Student: What surface does this binder cover? The target is an ancillary SecYEG translocon subunit from Gammaproteobacteria, and the binder is a 92-residue minibinder.

Target sequence: MDVHASEKEQIESLKKWWKENGSSLITGALLGLSLIFGARAWMNWKDTQAENASNSYAVMQTALKQNDLEMVRNQASQLISQSSGSGYAVLAALVLAKLAVQDGELAAAQAQLEWALEHAKTPQLENIARSRLVRVLIDEKDYSQAAKVLAETTGVGEYQAIYAELEGDLAFAQGETASAAAAYRDALALLPATAPNVAYLRVKYENLAGKDAAAQ

Starting binder: MSEELREEIFDTLYEKLVAQTGDEELARLMVRAIREEAKGIDDYYDLMDASNLTAVVLYEEMEEKKRRGEEMTYEEIKEIVKGAIFSSWYKR

Predicted starting complex, target first:
Amino acid sequence: MDVHASEKEQIESLKKWWKENGSSLITGALLGLSLIFGARAWMNWKDTQAENASNSYAVMQTALKQNDLEMVRNQASQLISQSSGSGYAVLAALVLAKLAVQDGELAAAQAQLEWALEHAKTPQLENIARSRLVRVLIDEKDYSQAAKVLAETTGVGEYQAIYAELEGDLAFAQGETASAAAAYRDALALLPATAPNVAYLRVKYENLAGKDAAAQ
Amino acid sequence: MSEELREEIFDTLYEKLVAQTGDEELARLMVRAIREEAKGIDDYYDLMDASNLTAVVLYEEMEEKKRRGEEMTYEEIKEIVKGAIFSSWYKR
Repeated sequence: MDVHASEKEQIESLKKWWKENGSSLITGALLGLSLIFGARAWMNWKDTQAENASNSYAVMQTALKQNDLEMVRNQASQLISQSSGSGYAVLAALVLAKLAVQDGELAAAQAQLEWALEHAKTPQLENIARSRLVRVLIDEKDYSQAAKVLAETTGVGEYQAIYAELEGDLAFAQGETASAAAAYRDALALLPATAPNVAYLRVKYENLAGKDAAAQ
Repeated sequence: MSEELREEIFDTLYEKLVAQTGDEELARLMVRAIREEAKGIDDYYDLMDASNLTAVVLYEEMEEKKRRGEEMTYEEIKEIVKGAIFSSWYKR
């Protein structure tokens, strides 16, 4: 095989290789670039959403400090409507719920707490929203909905005792003394003896348990 | 509320903030700021509510600082904590 023939065979092999594999290389390169650009565009979009939410939250906090409640509501509404995937939007809903409670608007507070619970991304936010929602529902005397929300708890830790006490408060509000006492006992069993509210919770329990014993 | 019981709440908060931030020194600064701003809160549920909400707000702000490639200063932590405690739900 002379040098000229071998060189021609090498060129023909490159051409054949390119014809057989060239479209796959181009397809692979285009797919890879598309994935890179797609991922970059997605990350850029997420950064813009986070920046918008953070900016709105900062304006809302400044307005709170200035007692500019109209601006607070405007920025919170913008967060909720335009940045619903942000933790800042959930925090804004909690602020609106607080303001609604302060105004005696319990139905509005309930709506904001339901929104916050639905959009919470962490167990801690869920437990903050849920525990506040149950308190508002008890205050509204919507005991059936309060019970339903409490039944949906999946949290553990410090909120377990809070939820047991809320069960007690709910039963007490309905005049269900035995159920209230049982729930307060469960809450006491979940708290270390040194917990700040053990003394108060124990008084709630003993007032009910002693009353039942005396009645017998 | 007794001083011992109050300190147990802040010890628990410290452990939570270490778990959230992965930074013991940052968690100490955060607890320091919360302790100072929460001095007027004597009720157990009010203090727990304020502390839990503040931890969530600090986490969101820390994540935003990280996204921007920035560090939280102690002065920024104090302002965030003040705002979060003001936004907390308490029954005093």

Tutor: It covers a long, mostly helical surface, from the target's D47 and E51, past Y88, L91 and R132, to Y159, I162 and the region around N197. The binder's third helix lies along it, with the fourth alongside. All structures and outcomes here are computed, and none has been tested experimentally.

Student: What does L5I+D49V+R67Y do to the starting design?

Tutor: It is predicted to be strongly deleterious. Binder L5 originally touches target A195, while D49 and R67 form salt bridges with target R132 and D47. The replacements cannot make those bridges, a plausible cause, but the variant has no reliable pose to examine.

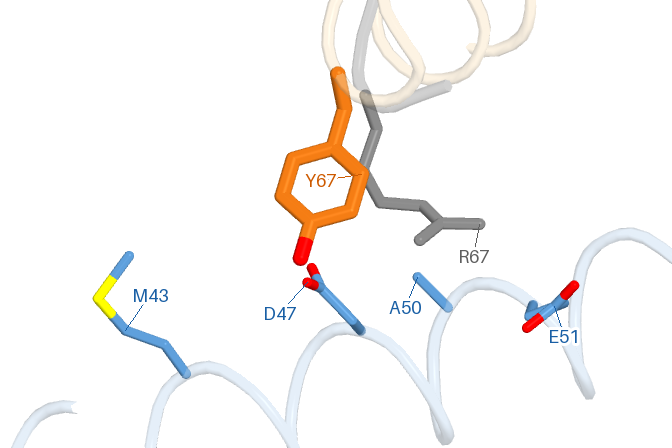
R67Y overlaid on the earlier pose near target D47, A50 and E51, with the old side chain gray, the new orange and target residues blue. Dashes in these pictures mark polar contacts in a single prediction; the text counts only contacts that most of the models share.

Student: And S87T, in the fourth helix?

Tutor: Predicted binding is improved. The serine only grazes the target, whereas threonine rests against target V95, so its extra methyl group probably fills a little hydrophobic space. This design becomes the baseline.

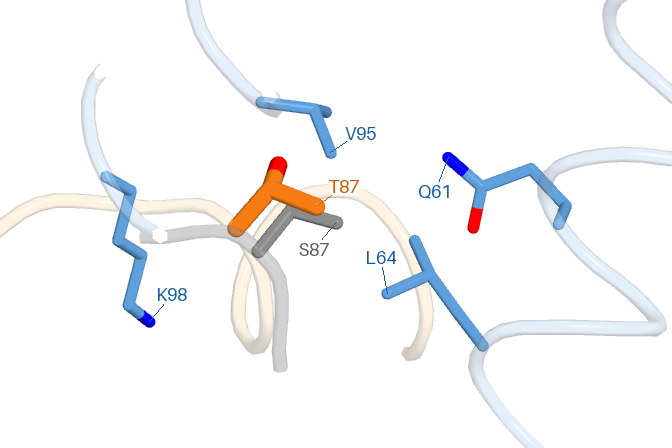
S87T with target Q61, L64, V95 and K98.

Student: What about D43I, in the loop before the third helix?

Tutor: That is predicted to be deleterious. Aspartate hydrogen-bonds to target N197, which isoleucine can only lean against. Binder Y45 also loses its hydrogen bond to target E165, so the polar residue may help position its neighbours. The baseline stays.

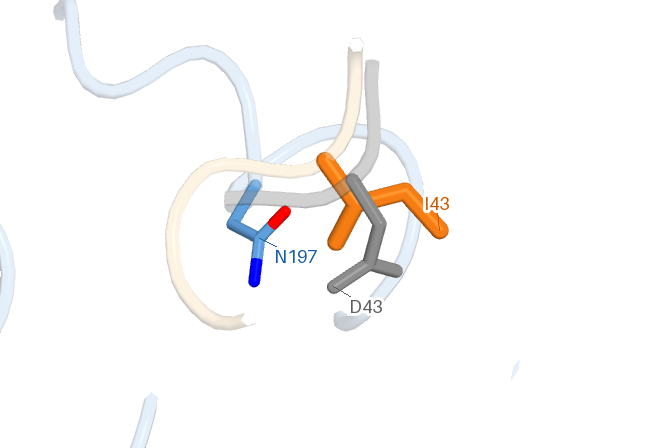
D43I beside target N197.

Student: Does Y90F, in the fourth helix, change anything?

Tutor: Predicted binding is unchanged. Neither ring keeps a consistent contact with the target, so the hydroxyl appears to matter little here. Y90 remains.

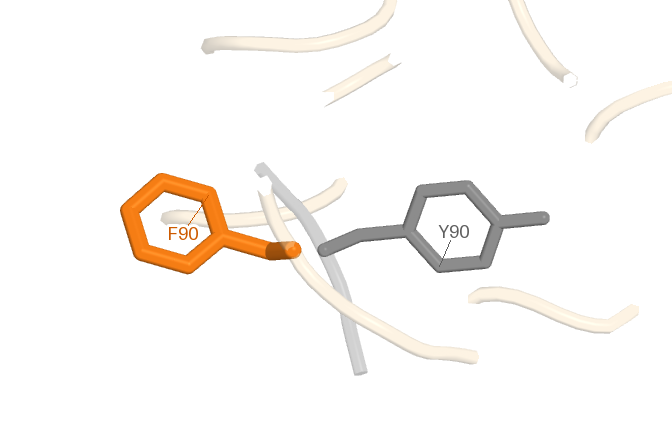
Y90F, with no target residue close enough to draw.

Student: How does V56Q+E64F+R67N fare, along the third helix?

Tutor: It reduces predicted binding and is dropped. Q56 keeps valine's contact with target L125 and adds T122. Position 64 moves from target S54 to A50 and E51, while N67 gives up arginine's contacts with those residues and its hydrogen bond to the D47 backbone. Asparagine may be too short, but no mutation is isolated.

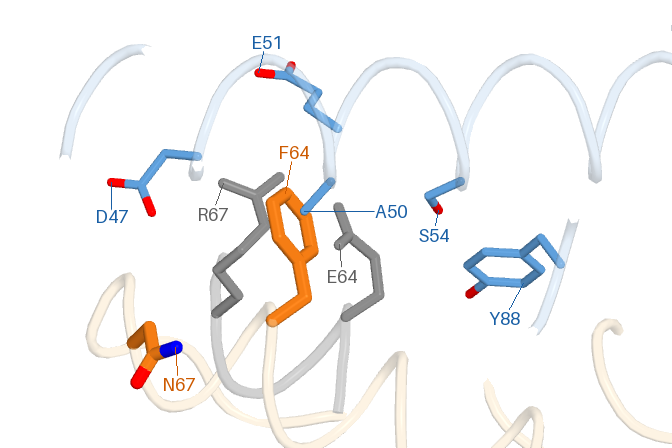
E64F+R67N near target D47, A50, E51 and S54.

Student: What happens with Y44F+L53F+E64L?

Tutor: Predicted binding is greatly reduced. Binder Y44 lies against target L191, P192 and A195 and makes a backbone hydrogen bond with N197; F44 retains only L191. Position 53 swaps target I128 for L91 and L94, and position 64 swaps S54 for A50. The thinner packing at 44 may contribute, though the causes are entangled. None carries forward.

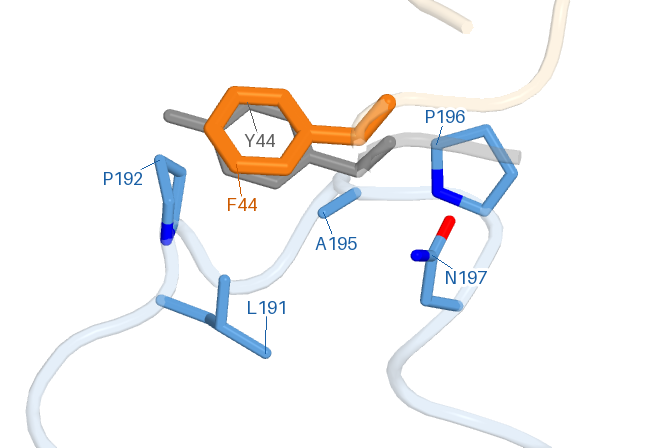
Y44F with target L191, P192, A195 and N197.

Student: And M48I, early in the third helix?

Tutor: This mutation is predicted to be beneficial and joins the baseline. Isoleucine keeps methionine's contacts with target E158 and Y159 but loses I162, while binder Y45 gains packing against target E165. A compact, less flexible side chain may seat this region better.

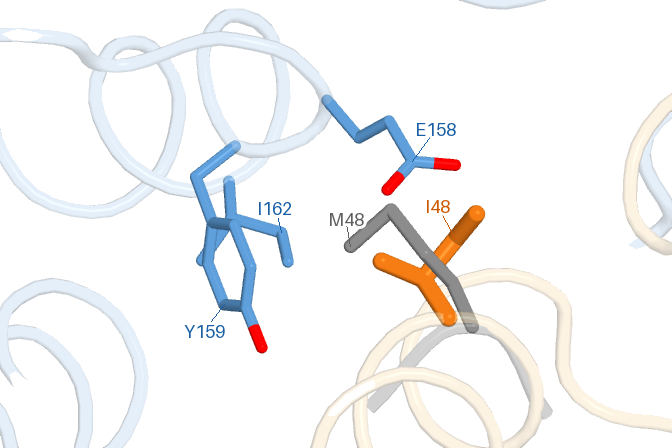
M48I with target E158, Y159 and I162.

Student: What does E64I do by itself?

Tutor: It is predicted to be deleterious. Glutamate sits against target S54, whereas isoleucine lies against A50 and E51. Binder R67 loses target A50 and Y45 loses packing on E165, but other contacts appear, so the cause is unclear. E64 stays in the baseline.

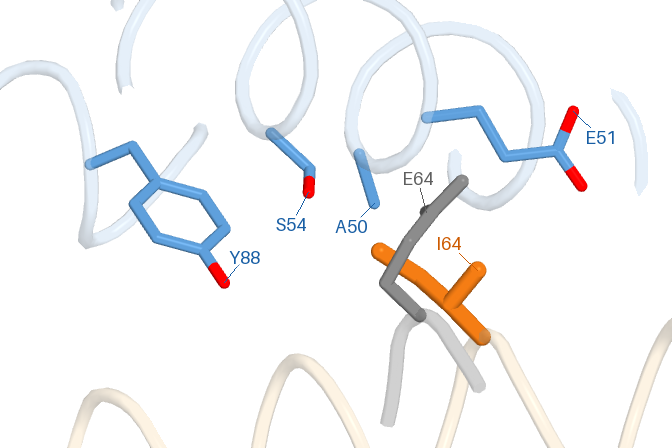
E64I near target A50, E51, S54 and Y88.

Student: How about E60L, midway along that helix?

Tutor: The prediction is neutral, and it is not adopted. Leucine preserves the packing on target G87 and Y88 and the backbone hydrogen bond with Y88, and adds L91. The charge at 60 seems dispensable.

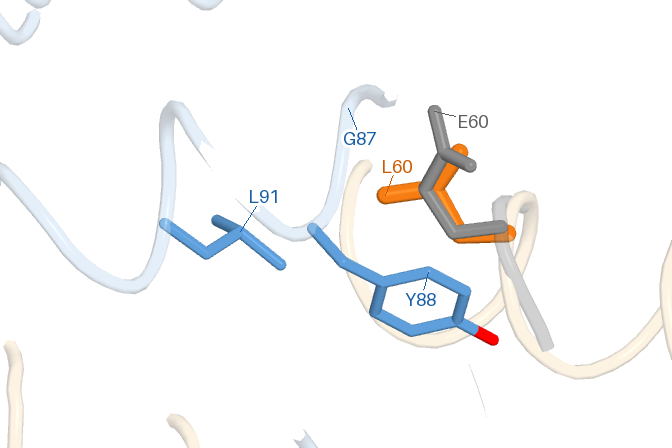
E60L with target G87, Y88 and L91.

Student: What comes of Y45L+D49L+E60D?

Tutor: Predicted binding falls sharply, and no dependable pose emerges. In the baseline, Y45 lies against target A161, I162 and L191 and hydrogen-bonds to E165, while D49 pairs with R132 and hydrogen-bonds to Y159. Leucines cannot supply those polar interactions, a likely cost, though shortening E60 beside target Y88 could also contribute. The baseline stands.

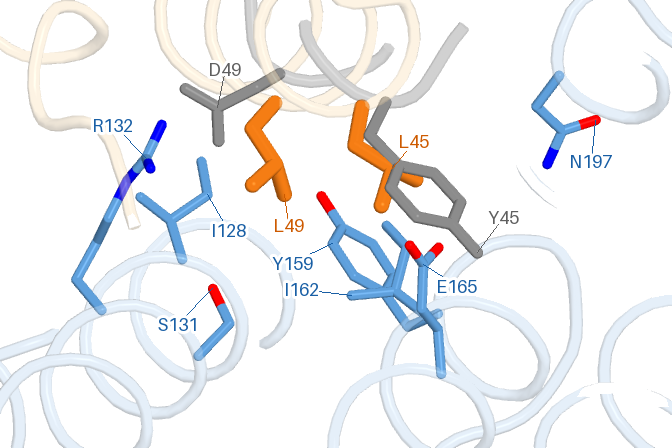
Y45L+D49L near target R132, Y159, I162 and E165.

Student: And E64Q?

Tutor: Predicted binding is reduced, so glutamate remains. Glutamine keeps target S54, adds A50 and hydrogen-bonds to E51, and binder R68 gains a salt bridge with E51. These contacts do not explain the decline. Like isoleucine, glutamine removes a negative charge, which might matter in this baseline.

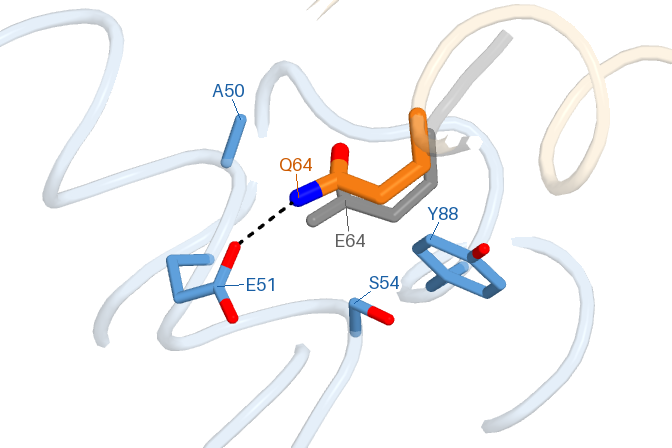
E64Q near target A50, E51, S54 and Y88.

Student: What is the effect of Y44L+Y45E+I48V?

Tutor: It is predicted to be highly deleterious and is discarded. Position 44 leaves the target's L191–A195 patch for Y200. Position 45 leaves target A161, I162 and E165 for Y200 and a salt bridge with R135, and V48 no longer holds E158 and Y159. The smaller side chains apparently fail to keep this end seated.

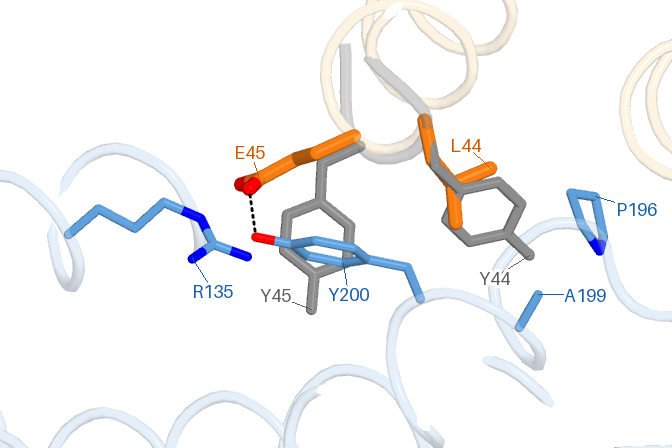
Y45E+Y44L near target R135 and Y200, with the old binder overlaid on the new pose.

Student: What does Y90F do now that the baseline contains I48?

Tutor: It is again predicted to be neutral. Unlike the tyrosine, F90 settles against target V101, R132 and R135, while binder R67 loses its salt bridge with target D47. The changes may offset each other, and Y90 is retained.

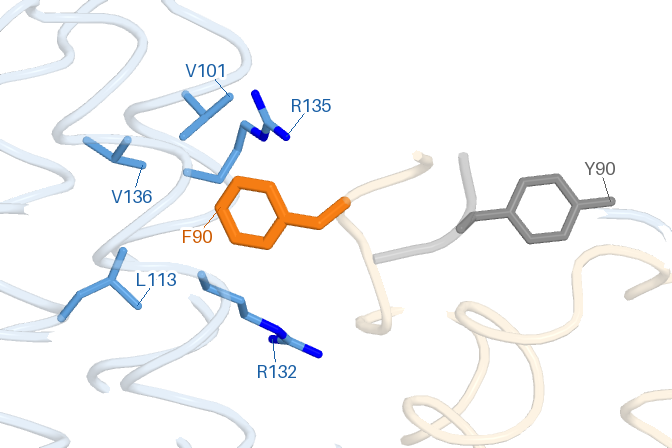
Y90F near target V101, R132 and R135, with the old binder overlaid on the new pose.

Student: And its neighbour, with W89G?

Tutor: Predicted binding is essentially unchanged. Tryptophan lies against target K98, V101 and R132, while glycine hardly reaches the target, and binder F86 loses a backbone hydrogen bond with K98. Despite its size, the ring seems to contribute little overall. The baseline keeps W89.

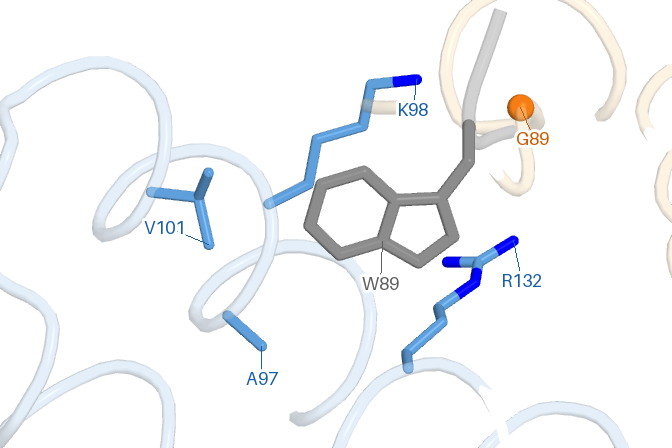
W89G near target K98, V101 and R132.

Student: What about E64I+T87I+K91I?

Tutor: The combination is predicted to be beneficial and becomes the baseline. I87 keeps threonine's contact with target V95 and adds Y57 and Q61. Binder K91 has no lasting contact, but I91 nestles against target L94, V95 and R132, with a backbone hydrogen bond to R132. I64 again trades target S54 for A50 and E51. Since E64I alone reduces predicted binding, the gain probably involves the new hydrophobic packing at 87, 91 or both.

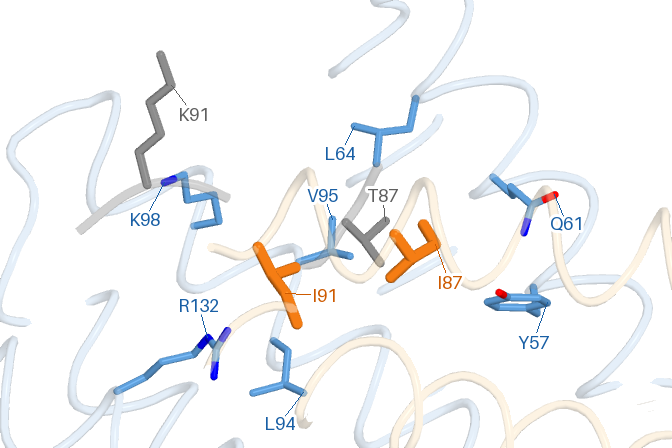
T87I+K91I with target Y57, Q61, L94, V95 and R132.

Student: How does D43Q+I48N+E61Y compare with that?

Tutor: Predicted binding is much reduced, so it is not kept. Position 43 exchanges its hydrogen bond with target N197 for contact with P196. N48 keeps target E158 but loses Y159, and Y61 lacks glutamate's hydrogen bonds to target S54 and Y88. Binder Y44 also leaves its hydrophobic patch. Any of these losses could contribute.

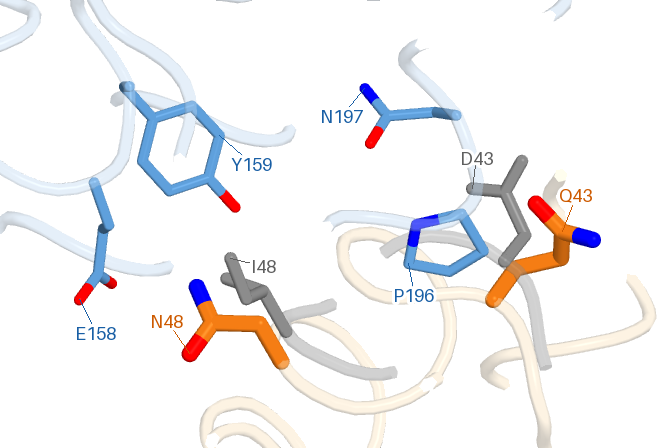
I48N+D43Q near target E158, Y159, P196 and N197.

Student: Which design is best overall?

Tutor: The one carrying M48I+E64I+T87I+K91I, with position 87 having gone from serine through threonine to isoleucine. Its predicted binding is far better than the start's, and its interface is modelled with confidence.

Best binder: MSEELREEIFDTLYEKLVAQTGDEELARLMVRAIREEAKGIDDYYDLIDASNLTAVVLYEEMEIKKRRGEEMTYEEIKEIVKGAIFISWYIR

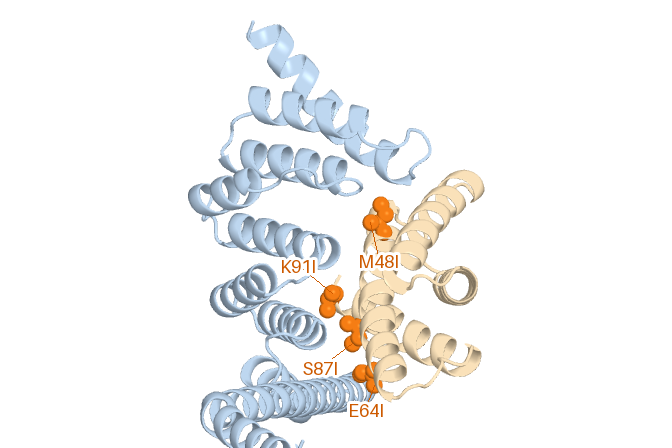
The whole final complex, with the target pale blue, the binder pale orange and side chains that differ from the start as orange spheres.

Student: So what does this target want from a binder?

Tutor: The predictions favor branched hydrophobic side chains at binder 48, against target Y159, and at 87 and 91, around target V95, although the two isoleucines there are only assessed together. They also favor D43 as a hydrogen-bond partner for target N197.

The best design keeps tyrosines at 44 and 45, against the target's L191–A195 patch and I162 and E165. It keeps D49 for target R132, E61 for S54 and Y88, and R67 for D47. Designs replacing these have reduced predicted binding, but always carry several mutations, so each residue's importance is inferred.

There is some freedom at binder 60, 89 and 90, where E60L, W89G and Y90F are predicted to be neutral in the baselines tested. The predictions argue against isoleucine at 43, shrinking 44, 45 and 48 together, and replacing E64 alone with isoleucine or glutamine, even when new contacts appear.